# Tracing substitutions in a nanobody against a bacterial DUF2442 protein

The starting design is a 116-residue nanobody that sits against a bacterial DUF2442 domain-containing protein, touching it with all three CDR loops. The structures and binding effects described here are all computed, with nothing measured.

Target sequence: MNPRVKAVKARDDYKLEITFSNGEVGMYDCSPLLNFGVFTELKDKIYFQQARAAHGTVVWPHEQDICPDTSYLDSVKIKKSPNKSLQRTGTKSRASTEFCRSAK

Starting nanobody: EVKLVESGGGLVQPGGSLRLSCAASGSISIFQVMGWYRQTPGKQRDLVADILRSGYTAYGDSVKGRFTISRDNTKNTVYLQMNSLKPEDTAVYYCYGYRHRHGQYWGQGTQVTVSS

Predicted complex (target, then binder):
Amino acid sequence: MNPRVKAVKARDDYKLEITFSNGEVGMYDCSPLLNFGVFTELKDKIYFQQARAAHGTVVWPHEQDICPDTSYLDSVKIKKSPNKSLQRTGTKSRASTEFCRSAK
Amino acid sequence: EVKLVESGGGLVQPGGSLRLSCAASGSISIFQVMGWYRQTPGKQRDLVADILRSGYTAYGDSVKGRFTISRDNTKNTVYLQMNSLKPEDTAVYYCYGYRHRHGQYWGQGTQVTVSS
Repeated sequence: MNPRVKAVKARDDYKLEITFSNGEVGMYDCSPLLNFGVFTELKDKIYFQQARAAHGTVVWPHEQDICPDTSYLDSVKIKKSPNKSLQRTGTKSRASTEFCRSAK
Repeated sequence: EVKLVESGGGLVQPGGSLRLSCAASGSISIFQVMGWYRQTPGKQRDLVADILRSGYTAYGDSVKGRFTISRDNTKNTVYLQMNSLKPEDTAVYYCYGYRHRHGQYWGQGTQVTVSS
């Protein structure tokens, strides 16, 4: 099971800085999502910045959410101090299966 | 490699109903977004409806209240129930799935024609 979202900080450029349950930090680019009807509200930067961590993923106030597995697998991991490299995740290979599950 | 195949299109009278199905050759849980677009000749594709894995949906303004999108993860299928059909709903309907960092996957399209 991939690490789950523990904390999120929305940036001004439609990116999310996500802290995962295993201590890793990743950058998730929401820009491609803005082209879909279900994410149209995210174009409003005030609304976008209301992203919160809930149920192991990122959720917005009207219940838009990101797939928990892809939030981790598709984040670009930010370089960490060397001590963080000892963190274990128990993550299975993402190359064989990627799928979304309800975080609620 | 995952393929999307639409079915359920056809000719229907105004006021009628159709149900479109989009069957995936693999698990639809890999898609962040799934949905339907439609296209008439000479025009760009317009959003009909899309759906998140959580069940959150959005609809194009012209179909709200008449169309309903749903998904069945056990059958790896997304449905579009189209009620109260009008001639302006005539189009090729395309199923799509978006997989983050892999791009969009599209079906071949299914023709819907609403005519007397």

Numbering runs sequentially along each chain and follows no antibody scheme.

At the centre of the site is the target loop from Phe36 to Phe39. The binder surrounds it with Val33 from CDR1, Leu52, Tyr56 and Ala58 from CDR2, and Tyr96, Tyr98 and Gln104 from CDR3, while its Asp50 hydrogen-bonds to the loop's backbone. Nearby, binder Gln32, Arg53 and Ser54 engage the stretch around target Asp65, and binder His100 and Arg101 reach Asp74 on a target helix.

## 1. Ser29, Arg99 and His100

Against the target, methionine in place of Ser29, tyrosine in place of Arg99 and aspartate in place of His100 make for a far worse predicted binder than the starting design. No reliable pose emerges. Ser29 and Arg99 contribute little direct contact, whereas His100 rests on target Tyr28 and hydrogen-bonds to target Asp74 and the Asp29 backbone. An aspartate could be repelled by Asp74, although the three substitutions cannot be separated.

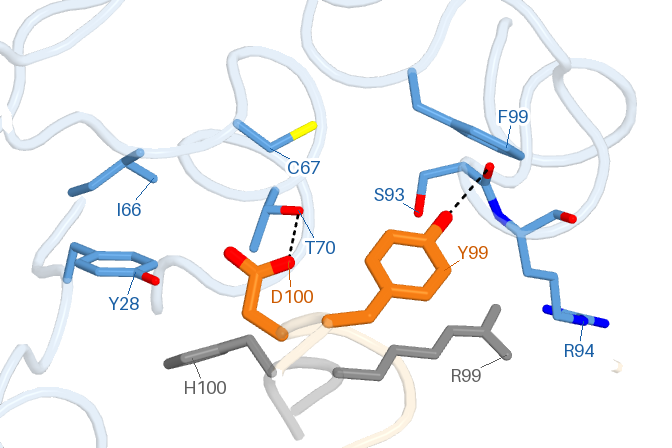
Aspartate in place of His100 and tyrosine in place of Arg99, with old side chains gray, new ones orange, and target residues including Tyr28, Thr70 and Phe99 blue. Throughout, dashed lines are the polar contacts of just the one model drawn; the discussion ignores those that don't recur across predictions.

## 2. Val33, Arg53 and Tyr98

Arginine in place of Val33, leucine in place of Arg53 and phenylalanine in place of Tyr98 bring a large loss in predicted complex formation. In the starting design, Val33 nestles among target Phe36, Val38 and Phe39, Arg53 pairs with target Asp65, and Tyr98 lies against target Leu33 and Phe36. The candidate cannot be placed with confidence, but a long, charged side chain in the valine's hydrophobic niche is a plausible cause.

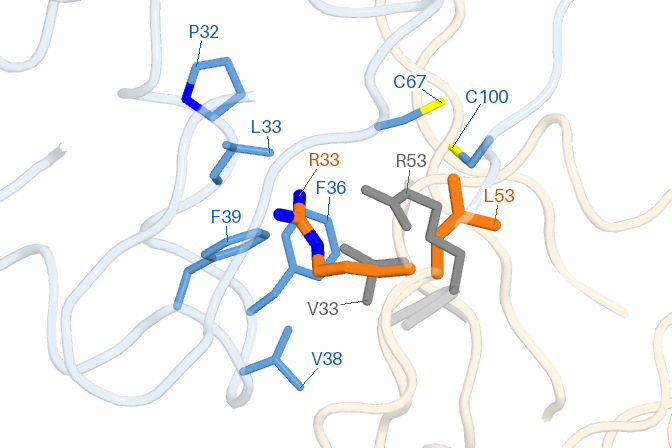
Arginine in place of Val33 and leucine in place of Arg53, laid onto the earlier pose beside target Phe36, Val38, Phe39 and Cys67.

## 3. Leu52, Ser54 and Thr57

With aspartate in place of Leu52 and glycine in place of both Ser54 and Thr57, modelled binding is far weaker than in the starting design, and the pose is uncertain. Leu52 normally covers target Val38, Phe39 and Gln64, Ser54 hydrogen-bonds to target Asp65, and Thr57 only grazes target Val38. Burying a charge, removing a hydroxyl and loosening CDR2 with glycines could each contribute.

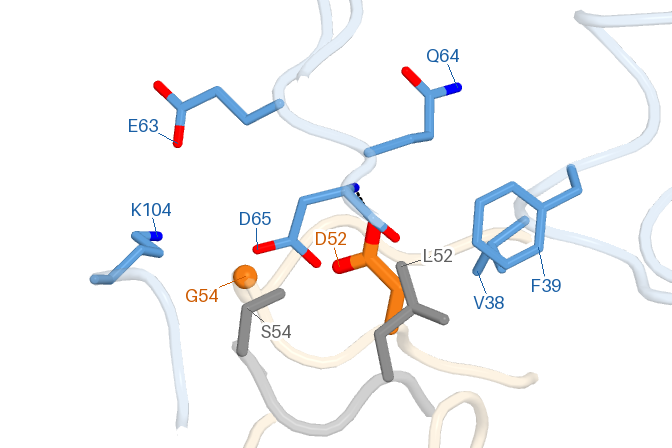
Aspartate in place of Leu52 and glycine in place of Ser54, with target Val38, Phe39, Gln64 and Asp65.

## 4. Ser29, Asp50 and Arg99

The model says that isoleucine in place of Ser29, glutamate in place of Asp50 and methionine in place of Arg99 greatly weaken the interface. It finds no convincing pose. Of the original residues, only Asp50 is closely engaged, bonding to the backbone of target Gly37 and Val38. Such bonds demand precise geometry, so the longer glutamate is a suspect, though this candidate does not isolate it.

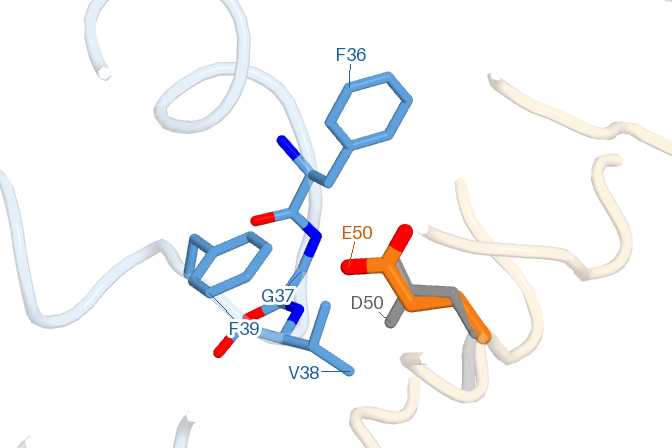
Glutamate in place of Asp50, laid onto the earlier pose beside target Phe36 to Phe39.

## 5. Ile30, Ala58 and His100

Once it carries histidine in place of Ile30, leucine in place of Ala58 and phenylalanine in place of His100, the nanobody is expected to bind far more loosely. Without a dependable pose, the reasons are conjecture. Phenylalanine cannot make the histidine's hydrogen bonds, and leucine may crowd target Gly37 and Val38 where alanine fits. Ile30 has no steady contact to lose. The starting design remains the current lead.

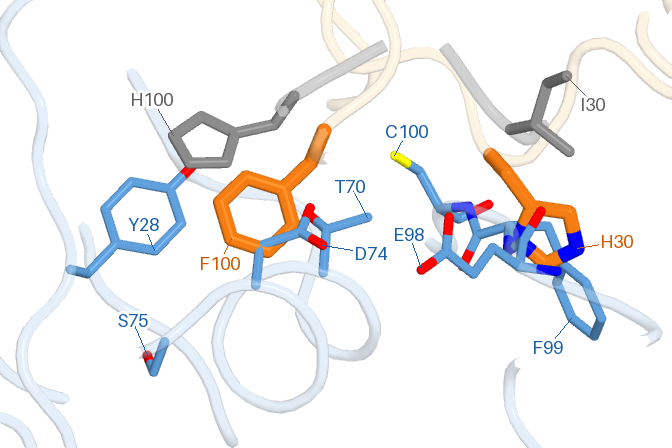
Phenylalanine in place of His100 and histidine in place of Ile30, laid onto the earlier pose with target Tyr28, Asp74 and Phe99.

## 6. Arg53

In this model, proline in place of Arg53 appears to leave the nanobody better at binding the target. The arginine forms a salt bridge with target Asp65 and lies against Cys67, Pro68 and Cys100, of which proline keeps only Cys100. Binder Gln32 gains target Thr70 but loses its bond to the Asp65 backbone, and binder His100 lets go of target Tyr28 and Asp29.

These contacts do not explain the gain, though proline may stiffen CDR2 in a suitable shape. This candidate becomes the current lead.

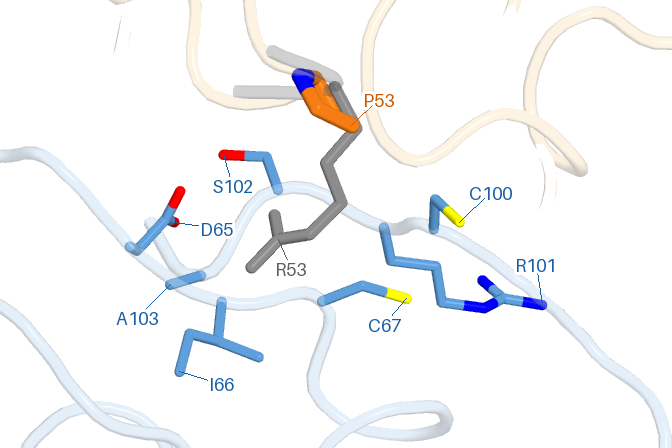
Proline in place of Arg53, with target Asp65, Cys67 and Cys100.

## 7. Ser29

Leucine in place of Ser29 makes for a better predicted binder against the target. In the current lead, the backbone of Ser29 hydrogen-bonds to that of target Cys100. Leucine preserves this bond and adds packing against target Phe99, probably by offering the ring more nonpolar surface. It is carried forward with Pro53.

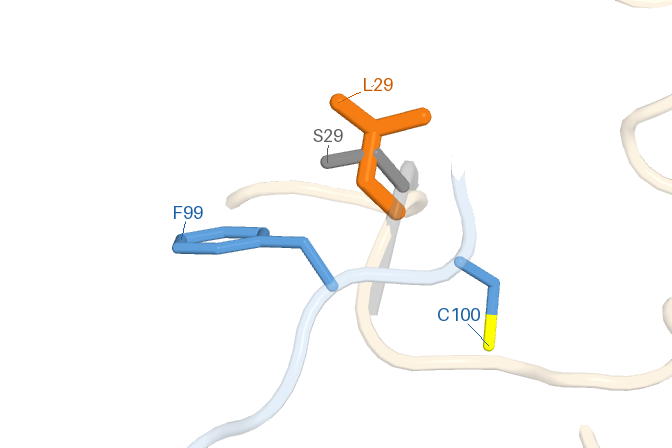
Leucine in place of Ser29, with target Phe99 and Cys100.

## 8. Tyr56, Thr57 and His100

Phenylalanine in place of Tyr56, arginine in place of Thr57 and serine in place of His100 bring a gain in computed complex formation. Phe56 gives up the tyrosine's hydrogen bond to target Gln64, but keeps its packing on Val38, Glu63 and Gln64 and adds His62. Arg57, like the threonine, only brushes target Val38. Ser100 retains the hydrogen bond to target Asp74 without the histidine's packing.

Elsewhere, binder Val33 loses target Phe39, and binder Gln104 eases off target Phe36. No single substitution can take the credit, and all three enter the current lead.

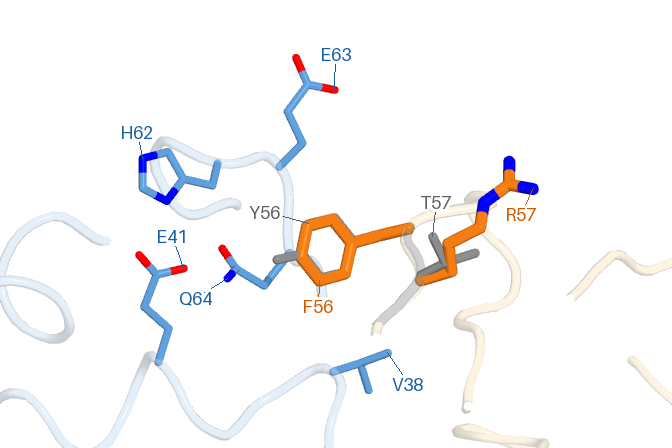
Phenylalanine in place of Tyr56 and arginine in place of Thr57, with target Val38, His62, Glu63 and Gln64.

## 9. Asp50

With glutamate in place of Asp50 as the only substitution, predicted binding is far weaker than in the current lead, and no trustworthy pose remains. The charge is unchanged, which points to length. An extra methylene probably pushes the carboxylate out of register with the backbone of target Gly37 and Val38. That could also account for candidate 4.

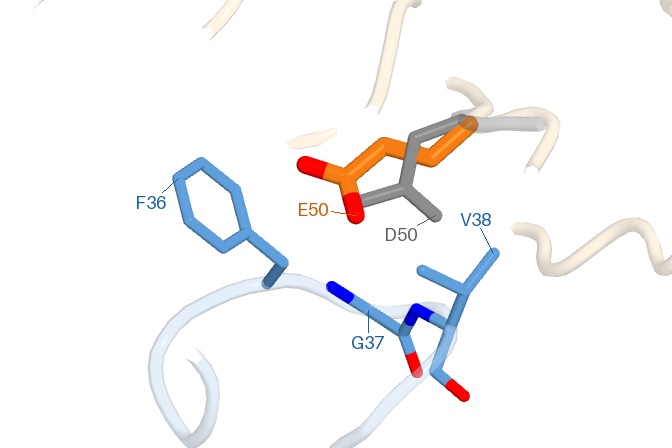
Glutamate in place of Asp50, laid onto the earlier pose beside target Phe36, Gly37 and Val38.

## 10. Arg101

The model says that lysine in place of binder Arg101 leaves the interface about as strong. Arginine forms salt bridges with target Asp74 and Glu98, while lysine keeps only the one to Asp74. A positive charge near Asp74 may therefore be enough. The current lead keeps its arginine.

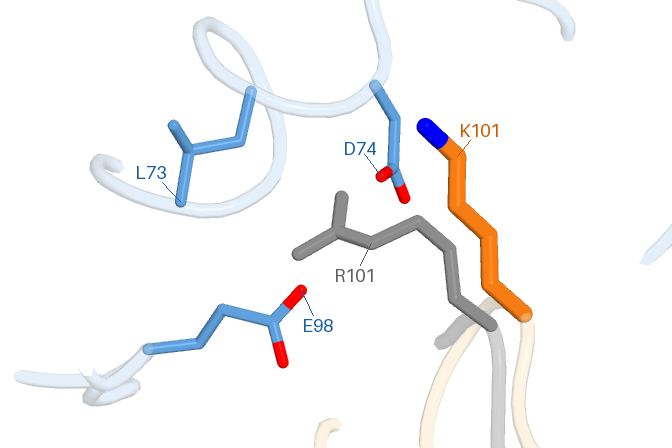
Lysine in place of Arg101, with target Leu73, Asp74 and Glu98.

## 11. Ile51

Given tyrosine in place of Ile51, the nanobody is expected to bind much more loosely. Isoleucine scarcely reaches target Val38 and tyrosine makes no stable contact, so the effect looks indirect. Binder Val33 loses target Phe36, while binder Gln32 trades target Thr70 and Cys100 for Ile66 and backbone bonds at Asp65 and Cys67. Position 51 usually faces into a nanobody's core, where a bulky ring could displace neighbouring loops. Ile51 stays.

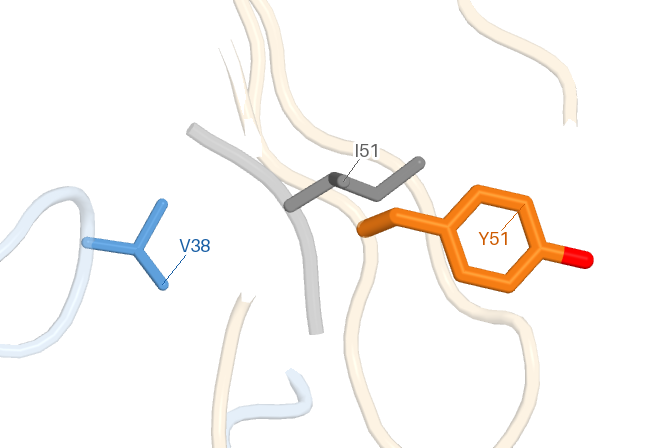
Tyrosine in place of Ile51, with target Val38.

## 12. Leu29, Gln32 and Ser100

In this model, serine in place of Leu29, lysine in place of Gln32 and arginine in place of Ser100 appear to leave the nanobody far worse at binding. Ser29 and Lys32 keep their predecessors' partners, and Lys32 adds a salt bridge to target Asp74. Arg100 contacts target Thr70 and Leu73 and pairs with Asp74 and Glu98, both of which binder Arg101 loses as salt-bridge partners.

The new bridges thus displace existing ones and may crowd positive charge together. Undoing the favourable Leu29 substitution could also cost something. The current lead stands.

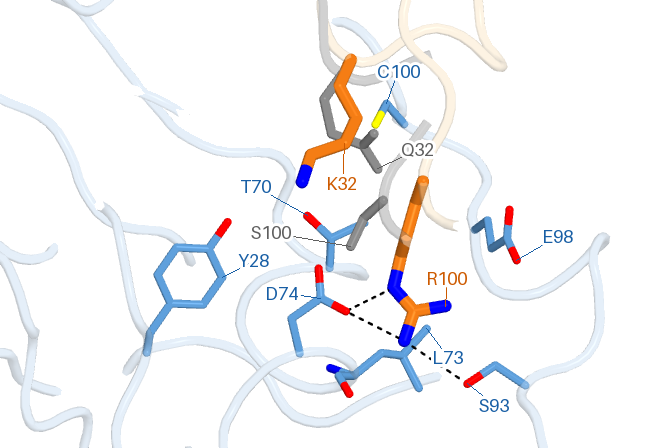
Lysine in place of Gln32 and arginine in place of Ser100, with target Thr70, Leu73, Asp74 and Glu98.

## 13. Ile30

Against the target, valine in place of Ile30 makes for an essentially unchanged predicted binder. In the current lead, Ile30 rests on target Phe99, and valine does the same, suggesting that the extra carbon adds little. Isoleucine is retained.

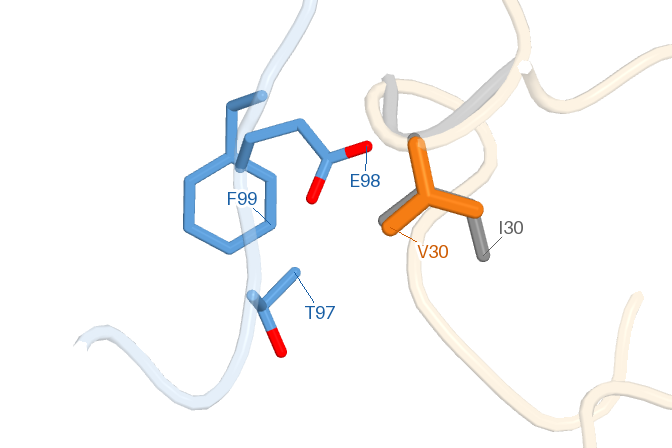
Valine in place of Ile30, with target Thr97, Glu98 and Phe99.

## 14. Leu29, Ile51 and Tyr98

Phenylalanine in place of Leu29, tyrosine in place of Ile51 and glycine in place of Tyr98 bring a large loss in predicted complex formation. The pose shifts. Phe29 lies against target Cys100 and Arg101, losing Phe99 and the backbone bond, and Gly98 has no ring to cover target Phe36. Binder Ile30, Gln32 and Val33 lose target Phe99, Cys100 and Val38 respectively, with Gln32 picking up target Leu33, Ile66 and Cys67.

Tyr51 again makes no steady contact. Since it is damaging alone, the cost of the other substitutions is unknown, and none is kept.

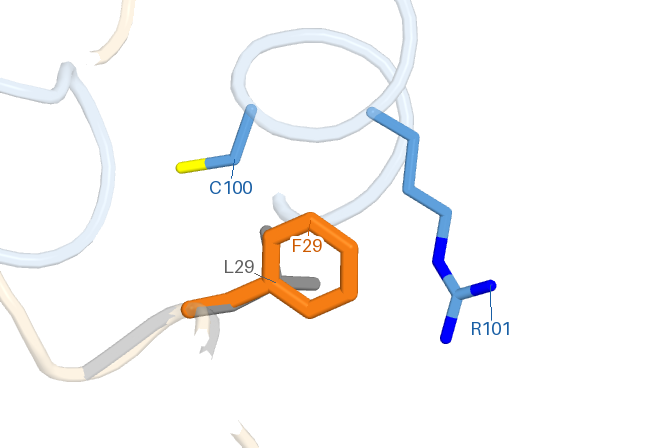
Phenylalanine in place of Leu29, with the old binder laid onto the new pose beside target Cys100 and Arg101.

## 15. Tyr96

With histidine in place of Tyr96, modelled binding is about as strong as in the current lead. Tyrosine presses against target Phe36, which the smaller ring only skims. Binder Val33 and Tyr98 also cover Phe36, perhaps making this contact dispensable. Tyr96 stays.

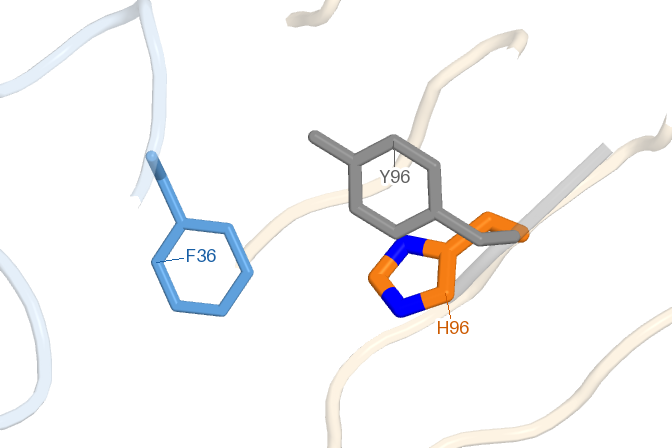
Histidine in place of Tyr96, with target Phe36.

## 16. Gln104

The model says that phenylalanine in place of Gln104 leaves the strength of the interface much the same. The new ring settles against target Phe36, which glutamine hardly reaches, and binder Arg101 gains contact with target Leu73. Phe36 may already be adequately covered, and the substitution is not carried forward.

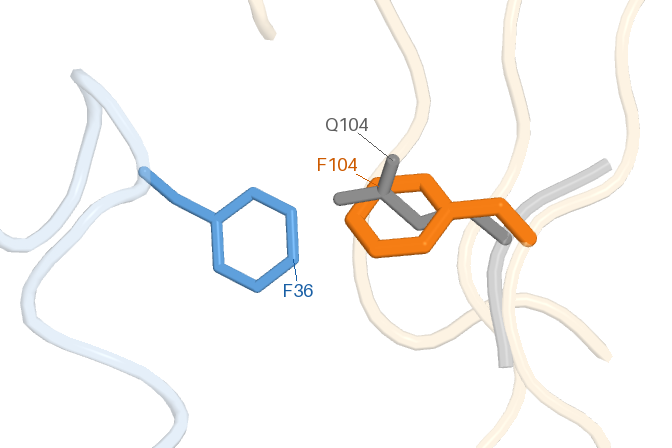
Phenylalanine in place of Gln104, with target Phe36.

## The final design

The best design is candidate 8, which carries Leu29, Pro53, Phe56, Arg57 and Ser100. It is predicted to bind far better than the starting design, and its interface is modelled with confidence.

Final sequence: EVKLVESGGGLVQPGGSLRLSCAASGSILIFQVMGWYRQTPGKQRDLVADILPSGFRAYGDSVKGRFTISRDNTKNTVYLQMNSLKPEDTAVYYCYGYRSRHGQYWGQGTQVTVSS

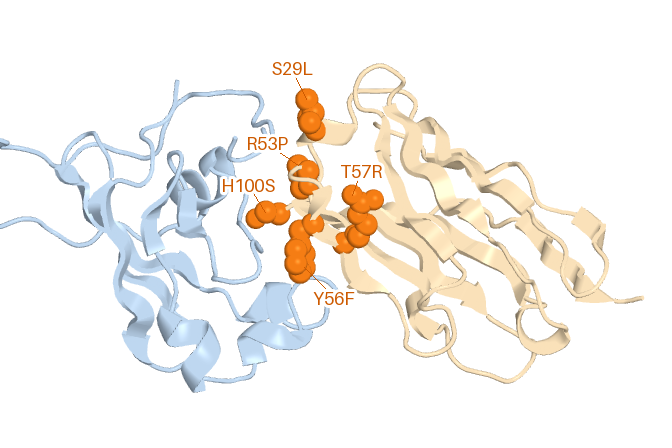
The whole final complex, with the target pale blue, the binder pale orange and the side chains that differ from the start as orange spheres.

## What this target wants from a binder

The predictions favour a close, mostly nonpolar fit around the target's Phe36 to Phe39 loop, supplied by binder Val33, Leu52, Phe56, Ala58 and Tyr98, with a short aspartate at position 50 bonding to the loop's backbone. They also favour proline at binder position 53 and leucine at 29, against target Cys100 and Phe99 respectively, each of which helps as a single substitution. On the polar side, binder Ser54 bonds to target Asp65, while a small hydrogen-bonding residue at binder position 100 and arginine or lysine at 101 suit target Asp74. Valine at binder position 30, histidine at 96 and phenylalanine at 104 are tolerated without predicted benefit.

The clearest things to avoid in the binder are glutamate at 50 and tyrosine at 51, each sufficient for a large predicted loss. More tentatively, because they appear only in combinations, the predictions disfavour charge at 33 or 52, aspartate or phenylalanine at 100, and extra positive residues crowded around target Asp74.